Designing a nanobody against a DUF3077 protein

A single tyrosine sits among the alanines, threonines and methionines of a largely helical site on a DUF3077 domain-containing protein from Noviherbaspirillum. That protein is our target, and the binder is a 124-residue nanobody.

Target sequence: MTPKQPKPIAELSAEAYRMCIHRIELGMVDTASMDTQQLMHQTIRYAVASAKCQEARQALEQALLDTRLN

Starting nanobody: EVQLVESGGGLVRAGGSLRLSCAASLRIRNFDHIITGWFRQDPGKEREFVAAILWSNGSTSYPDSVKGRFTISKDNARNAVYLQMNNLKPEDTAVYYCAVILIFPKVPLILDYWGQGTQVTVSS

Computed backbone of the complex, before any changes:
Amino acid sequence: MTPKQPKPIAELSAEAYRMCIHRIELGMVDTASMDTQQLMHQTIRYAVASAKCQEARQALEQALLDTRLN
Amino acid sequence: EVQLVESGGGLVRAGGSLRLSCAASLRIRNFDHIITGWFRQDPGKEREFVAAILWSNGSTSYPDSVKGRFTISKDNARNAVYLQMNNLKPEDTAVYYCAVILIFPKVPLILDYWGQGTQVTVSS
Repeated sequence: MTPKQPKPIAELSAEAYRMCIHRIELGMVDTASMDTQQLMHQTIRYAVASAKCQEARQALEQALLDTRLN
Repeated sequence: EVQLVESGGGLVRAGGSLRLSCAASLRIRNFDHIITGWFRQDPGKEREFVAAILWSNGSTSYPDSVKGRFTISKDNARNAVYLQMNNLKPEDTAVYYCAVILIFPKVPLILDYWGQGTQVTVSS
């Protein structure tokens, strides 16, 4: 088996679900009571989670397109 | 709606300096807070936080890997944010992205917007 086998669709789907649920959870926090340090920490965490969610979704979408073009 | 354009990337020798710019076009005005951040990403790796600034009071945050070398600043008149990168190392080679994060009152809502990225290459 080659070390660069593409991930199965099921694995890509589970990763996209996990990353994008985490993004949603980080975005559903009450920021009104946060001080400056808490706000910056929360928004940095959210931005990283959002990038991971987008990357996981893009990987899944590309794998689905590759399957259809076969 | 938010549109972001990064510029200022390029090739520089180790020990050199670059200044990145992020120009923002904001049409959304009902947010409570706005943060601009810089992130970087090597091919095949996860995007890494580099610097952030809170617009309302100018507070900044940096990871240890860039403290003392990188400085984020903003120009309110231009809606632009800058990243001054000094004493660059080959390890700083990456695509640099700016992001604007909006925090809204009344609902727990955070929105993020990203630029297209600008390449920074540091040669030894």

Every structure and every effect on binding described here comes from computer prediction, and none has been measured. Residues are numbered sequentially along each chain, without an antibody numbering scheme. Each design edits the baseline, meaning the best nanobody so far, and is compared with it.

1. Problem: The binder's Ala52, in CDR2, packs against the target's Ile44. What does A52Y do? Solution: The modelled interface deteriorates sharply. The nanobody no longer settles into a reliable position, so there are no new contacts to read. Alanine already reaches the target, which suggests there is no room for a tyrosine ring.

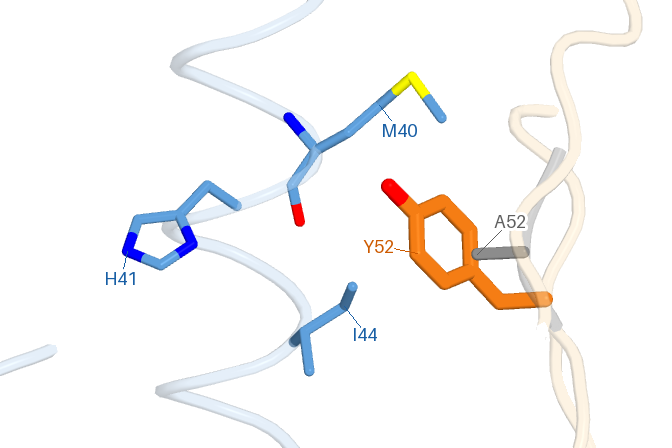
A52Y beside the target's Met40, His41 and Ile44, with the old side chain in gray, the new one in orange and target residues in blue. Only one of the repeated predictions is pictured each time, with dashes for its possible hydrogen bonds; the text follows the consensus of the predictions, so the two can differ.

2. Problem: The binder's Asn57, in CDR2, hydrogen-bonds to the target's Thr36, while Pro108 in CDR3 grazes the target's Gly27. How does N57Y/P108N fare? Solution: The pair is predicted to impair binding. Tyr57 only brushes Thr36, and Asn108 skims the target's Gly27, Met28 and Val29. The lost hydrogen bond or a looser loop without proline could be responsible, despite some added packing elsewhere.

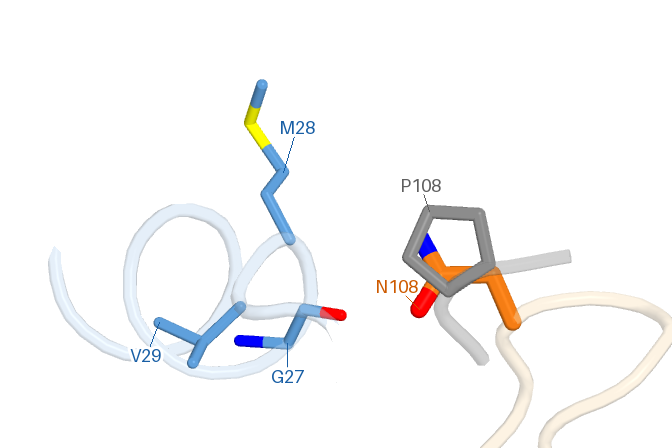
P108N near the target's Gly27, Met28 and Val29.

3. Problem: His33, in the binder's CDR1, rests on the target's Leu39, and Ile101 in CDR3 lies against the target's Thr43 and Ala47. What follows from H33V/I101N? Solution: The result is a large predicted loss, with no dependable binding pose. A polar amide may be a poor match for the methyl groups of Thr43 and Ala47, but either edit could be at fault.

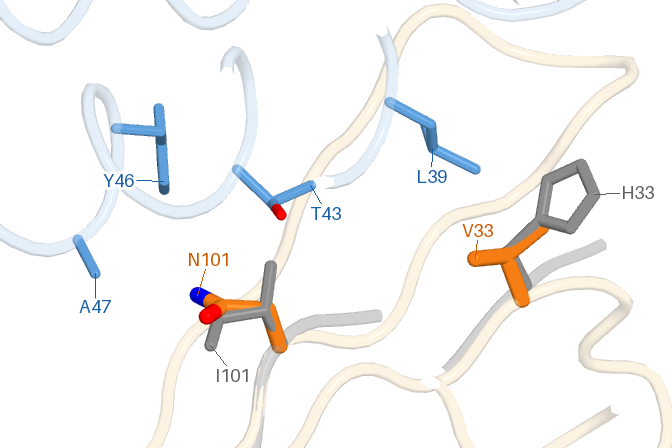
H33V and I101N with the target's Leu39, Thr43, Tyr46 and Ala47.

4. Problem: What happens when I101S alone replaces the binder's isoleucine over the target's Thr43 and Ala47? Solution: Predicted affinity decreases steeply, and the nanobody's placement is again uncertain. Serine is small and polar, so it probably leaves this nonpolar patch uncovered. That makes position 101 a plausible culprit in design 3 as well.

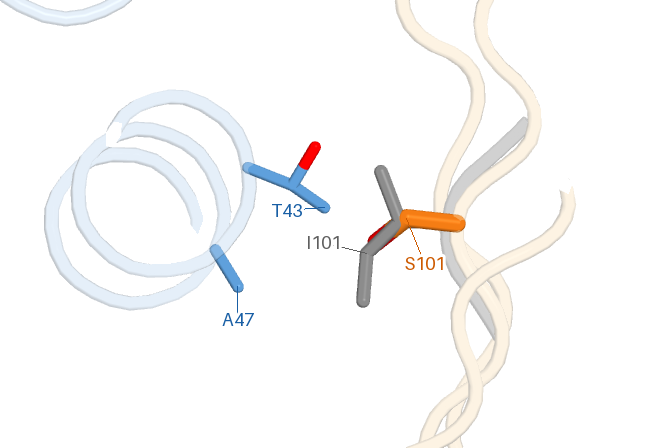
I101S with the target's Thr43 and Ala47.

5. Problem: Ser61, in the binder's CDR2, makes only glancing contact with the target's Met40 and Ile44. How does the much larger side chain of S61W fare? Solution: It is predicted to be harmful. Trp61 does pack on the target's Gln37, Met40 and Ile44, but the binder's Ala52 loses its hold on Ile44. The ring may gain its contacts by disturbing a closer fit next door.

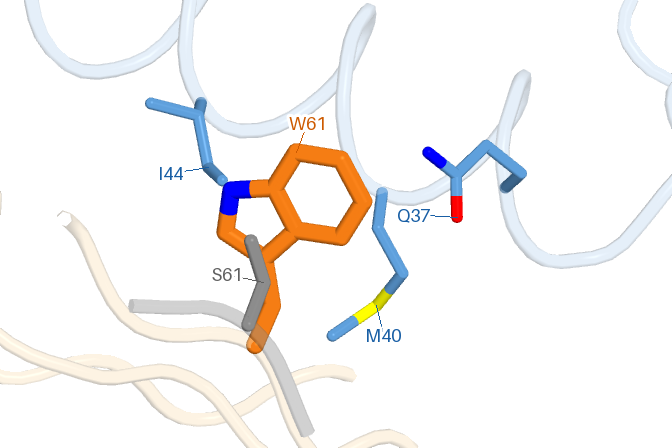
S61W among the target's Gln37, Met40 and Ile44.

6. Problem: The binder's His33 packs on the target's Leu39, and its Asn57 hydrogen-bonds to the target's Thr36. What does H33K/N57D do? Solution: The modelled interface improves greatly, and this becomes the baseline. Lys33 still lies on Leu39, presumably through its hydrocarbon stem, while Asp57 only grazes Thr36. The binder's Ile35 adds packing on the target's Met40. The contacts do not explain so large a gain, and neither edit can take sole credit.

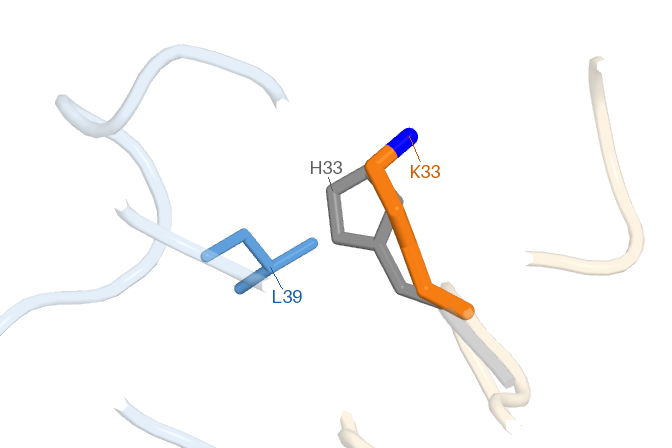
H33K next to the target's Leu39.

7. Problem: Ile35, in the binder's CDR1, now sits on the target's Met40 and Thr43, and Asp57 brushes the target's Thr36. What comes of I35L/D57S? Solution: The pair is predicted to impair binding severely. Yet Leu35 and Ser57 touch the same residues as their predecessors, so the contacts offer no explanation. Isoleucine's branching or aspartate's charge might matter.

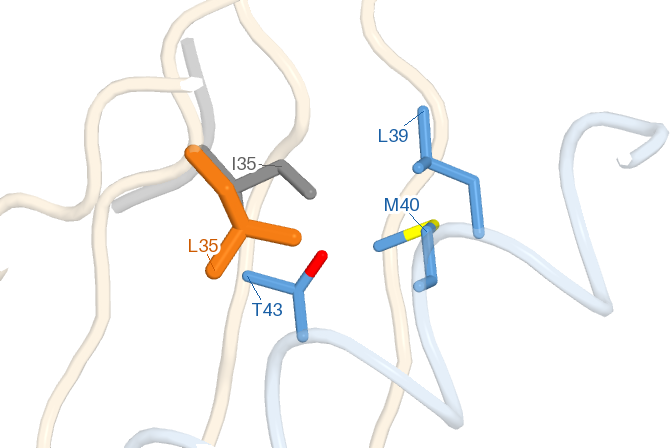
I35L with the target's Leu39, Met40 and Thr43.

8. Problem: The binder's Ile101 covers the target's Thr43 and Ala47. What is the effect of I101L? Solution: The edit is predicted to be harmless but no help, so isoleucine stays. Leu101 packs on the same two residues. Together with the serine result, this suggests the position needs nonpolar bulk and allows some freedom in shape.

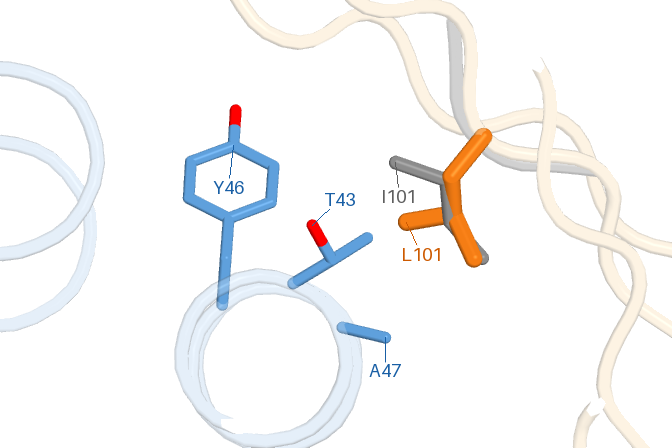
I101L with the target's Thr43, Tyr46 and Ala47.

9. Problem: Ile110, in the binder's CDR3, packs on the target's Tyr46 and hydrogen-bonds to it through the backbone. How does I110M fare? Solution: Predicted affinity increases, and the edit joins the baseline. Met110 keeps both interactions and also reaches the target's Gly27, while the binder's Ile101 gains contact with Tyr46. The longer, more flexible side chain probably fits the space between helix and glycine better.

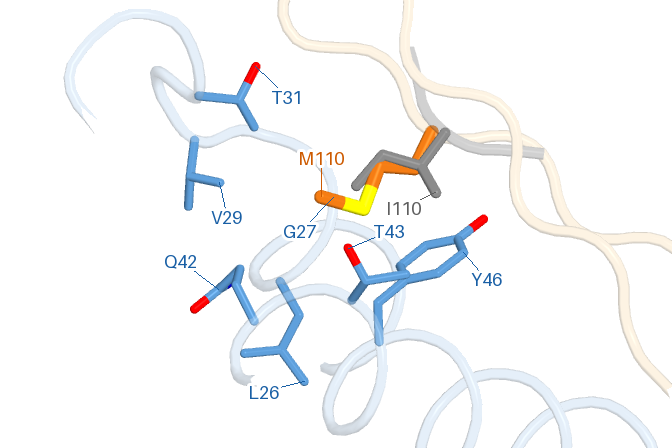
I110M surrounded by target residues including Gly27, Thr43 and Tyr46.

10. Problem: Asp112, in the binder's CDR3, forms a salt bridge with the target's Arg23, hydrogen-bonds to its Tyr46 and Ser50, and packs on Tyr46. What does D112W do? Solution: It brings a large predicted loss. Trp112 lies against Tyr46 and Ser50, but the salt bridge and both hydrogen bonds vanish, and the binder's Ile101 slips off the target's Ala47. Ring packing apparently cannot replace a carboxylate that pairs with one positive charge and two hydroxyls.

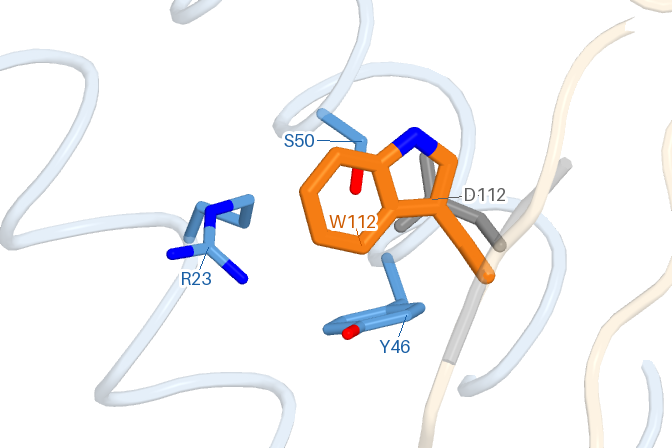
D112W facing the target's Arg23, Tyr46 and Ser50.

11. Problem: Asn30, in the binder's CDR1, has no lasting contact with the target. Does N30G make a difference? Solution: The modelled interface is essentially unchanged, and the edit is not kept. Gly30 stays clear of the target too, so there is probably little to gain or lose here.

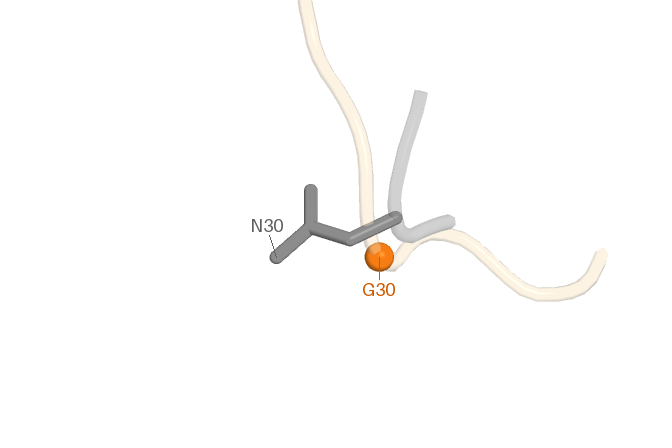
N30G, with no target residue close enough to be drawn.

12. Problem: The binder's Asp57 grazes the target's Thr36, and Leu111 in CDR3 grazes the target's Tyr46. What happens with D57G/L111A? Solution: Predicted affinity holds about level, and the baseline stands. Gly57 loses touch with the target, while Ala111 still brushes Tyr46. Both side chains seem dispensable, which hints, without proving it, that H33K mattered more in design 6 and I35L in design 7.

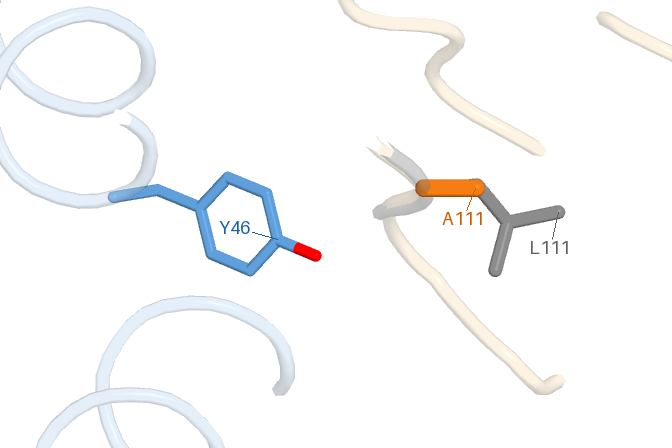
L111A near the target's Tyr46.

13. Problem: The binder's Lys33 rests on the target's Leu39, and Asp112 engages the target's Arg23, Tyr46 and Ser50. How does K33R/D112K fare? Solution: The modelled interface deteriorates badly. Arg33 only skims the target's Thr31 and Leu39, Lys112 finds no stable partner, and the binder's Ile101 and Met110 both lose packing. Repulsion between Lys112 and Arg23 is a likely cause, though K33R may contribute.

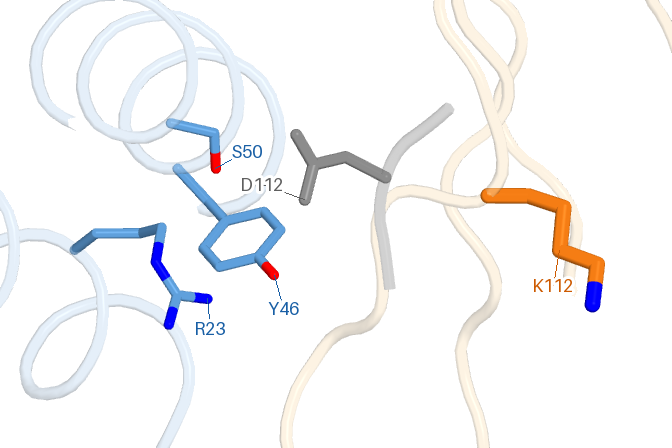
D112K with the target's Arg23, Tyr46 and Ser50.

14. Problem: In the binder's CDR3, Pro105 makes no consistent target contact and Leu109 just brushes the target's Gly27. What comes of P105V/L109R? Solution: The pair is predicted to improve binding and is carried forward. Val105 packs on the target's Ala32, and the binder's Pro108 settles against the target's Asp30. The binder's Arg109 and Met110 both form backbone-to-backbone hydrogen bonds with Gly27. CDR3 appears to lie more snugly along the target's loop, although the two edits cannot be separated.

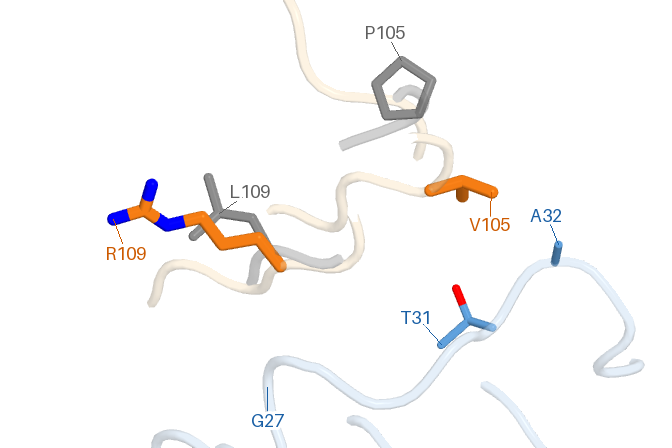
P105V and L109R with the target's Gly27, Thr31 and Ala32.

15. Problem: Ser59, in the binder's CDR2, lightly touches the target's Thr36 and Met40, while Arg109 bonds through its backbone to the target's Gly27. What does S59L/R109D do? Solution: Predicted affinity decreases. Leu59 packs on the target's Thr36 and Gln37, but Asp109 loses the hydrogen bond to Gly27. A negative charge may be unwelcome near the target's Asp30, or the leucine may crowd its neighbours.

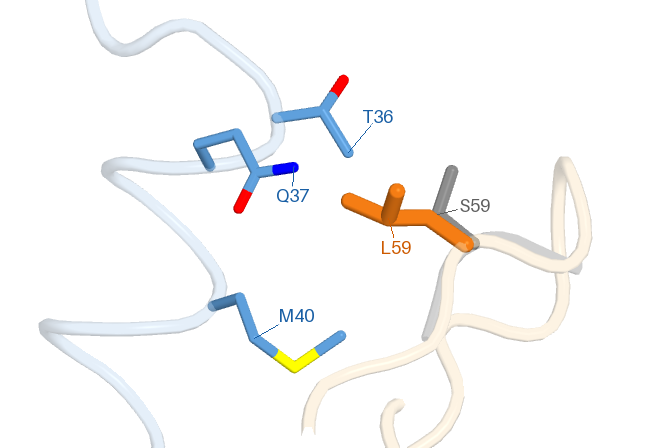
S59L beside the target's Thr36, Gln37 and Met40.

16. Problem: The binder's Leu111 sits at the fringe of the target's Tyr46. What is the effect of adding a charge with L111D? Solution: There is no clear predicted gain or loss, so leucine remains. Asp111 grazes Tyr46 just as leucine and alanine do, suggesting that this side chain contributes little.

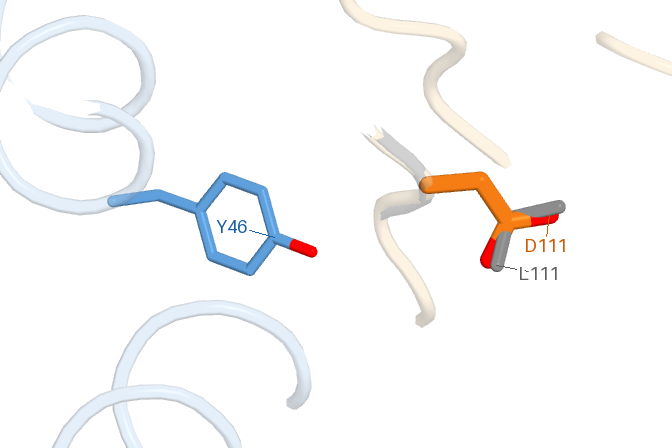
L111D near the target's Tyr46.

17. Problem: The binder's Leu111 brushes the target's Tyr46, while Asp112 has polar bonds to the target's Arg23, Tyr46 and Ser50. How does L111I/D112L fare? Solution: The pair is predicted to be harmful. Ile111 remains peripheral, and Leu112 trades the polar bonds for packing on the target's Tyr46 and Ala47. The binder's Ile101 loses both of those partners. Since position 111 tolerates other edits, the missing aspartate is the likelier cause.

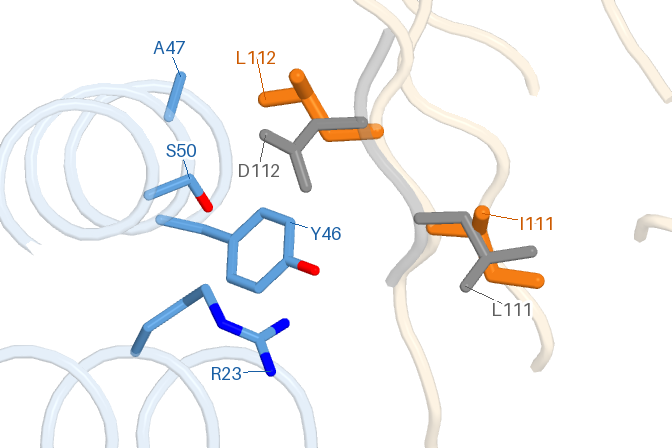
L111I and D112L with the target's Arg23, Tyr46, Ala47 and Ser50.

The best overall is design 14, which carries H33K/N57D/P105V/L109R/I110M. Its interface is modelled with confidence, and it is a large predicted gain over the starting nanobody.

Final nanobody: EVQLVESGGGLVRAGGSLRLSCAASLRIRNFDKIITGWFRQDPGKEREFVAAILWSDGSTSYPDSVKGRFTISKDNARNAVYLQMNNLKPEDTAVYYCAVILIFVKVPRMLDYWGQGTQVTVSS

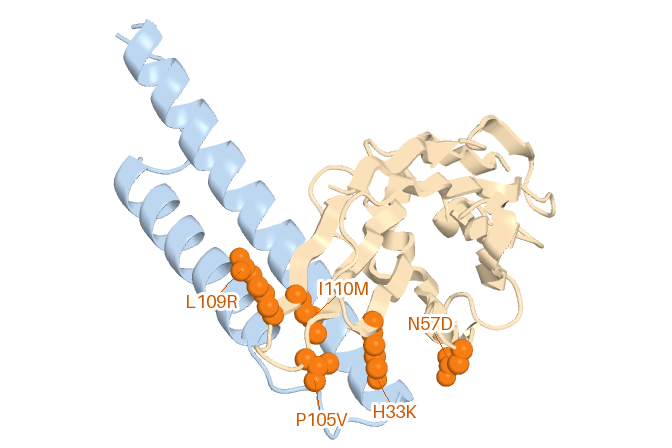
The final complex, with the target in pale blue, the binder in pale orange and the side chains that differ from the start as orange spheres.

So what does this target want? Around its Tyr46, the predictions favor aspartate at binder position 112 to meet the target's Arg23 and Ser50, isoleucine or leucine at 101 over the target's Thr43 and Ala47, and methionine at 110 reaching the target's Gly27. They also favor Val105 and Arg109 together, with the CDR3 backbone bonded to that glycine.

Further along the helix, the favored binder has Lys33, introduced alongside Asp57, on the target's Leu39, and Ile35 on the target's Met40 and Thr43. Its framework supports the rest: Phe39, Phe49, Arg47 and Trp114 cover the target's nonpolar stretch from Ile44 to Ala51, while Glu46 and Gln41 pair with the target's Lys52 and Glu55. These framework positions are never edited, so their importance is inferred from contacts alone.

Binder positions 30 and 111, and probably 57, look permissive. The predictions argue against large rings at 52 and 61, small polar side chains at 101, and giving up the negative charge at 112, even in exchange for more packing.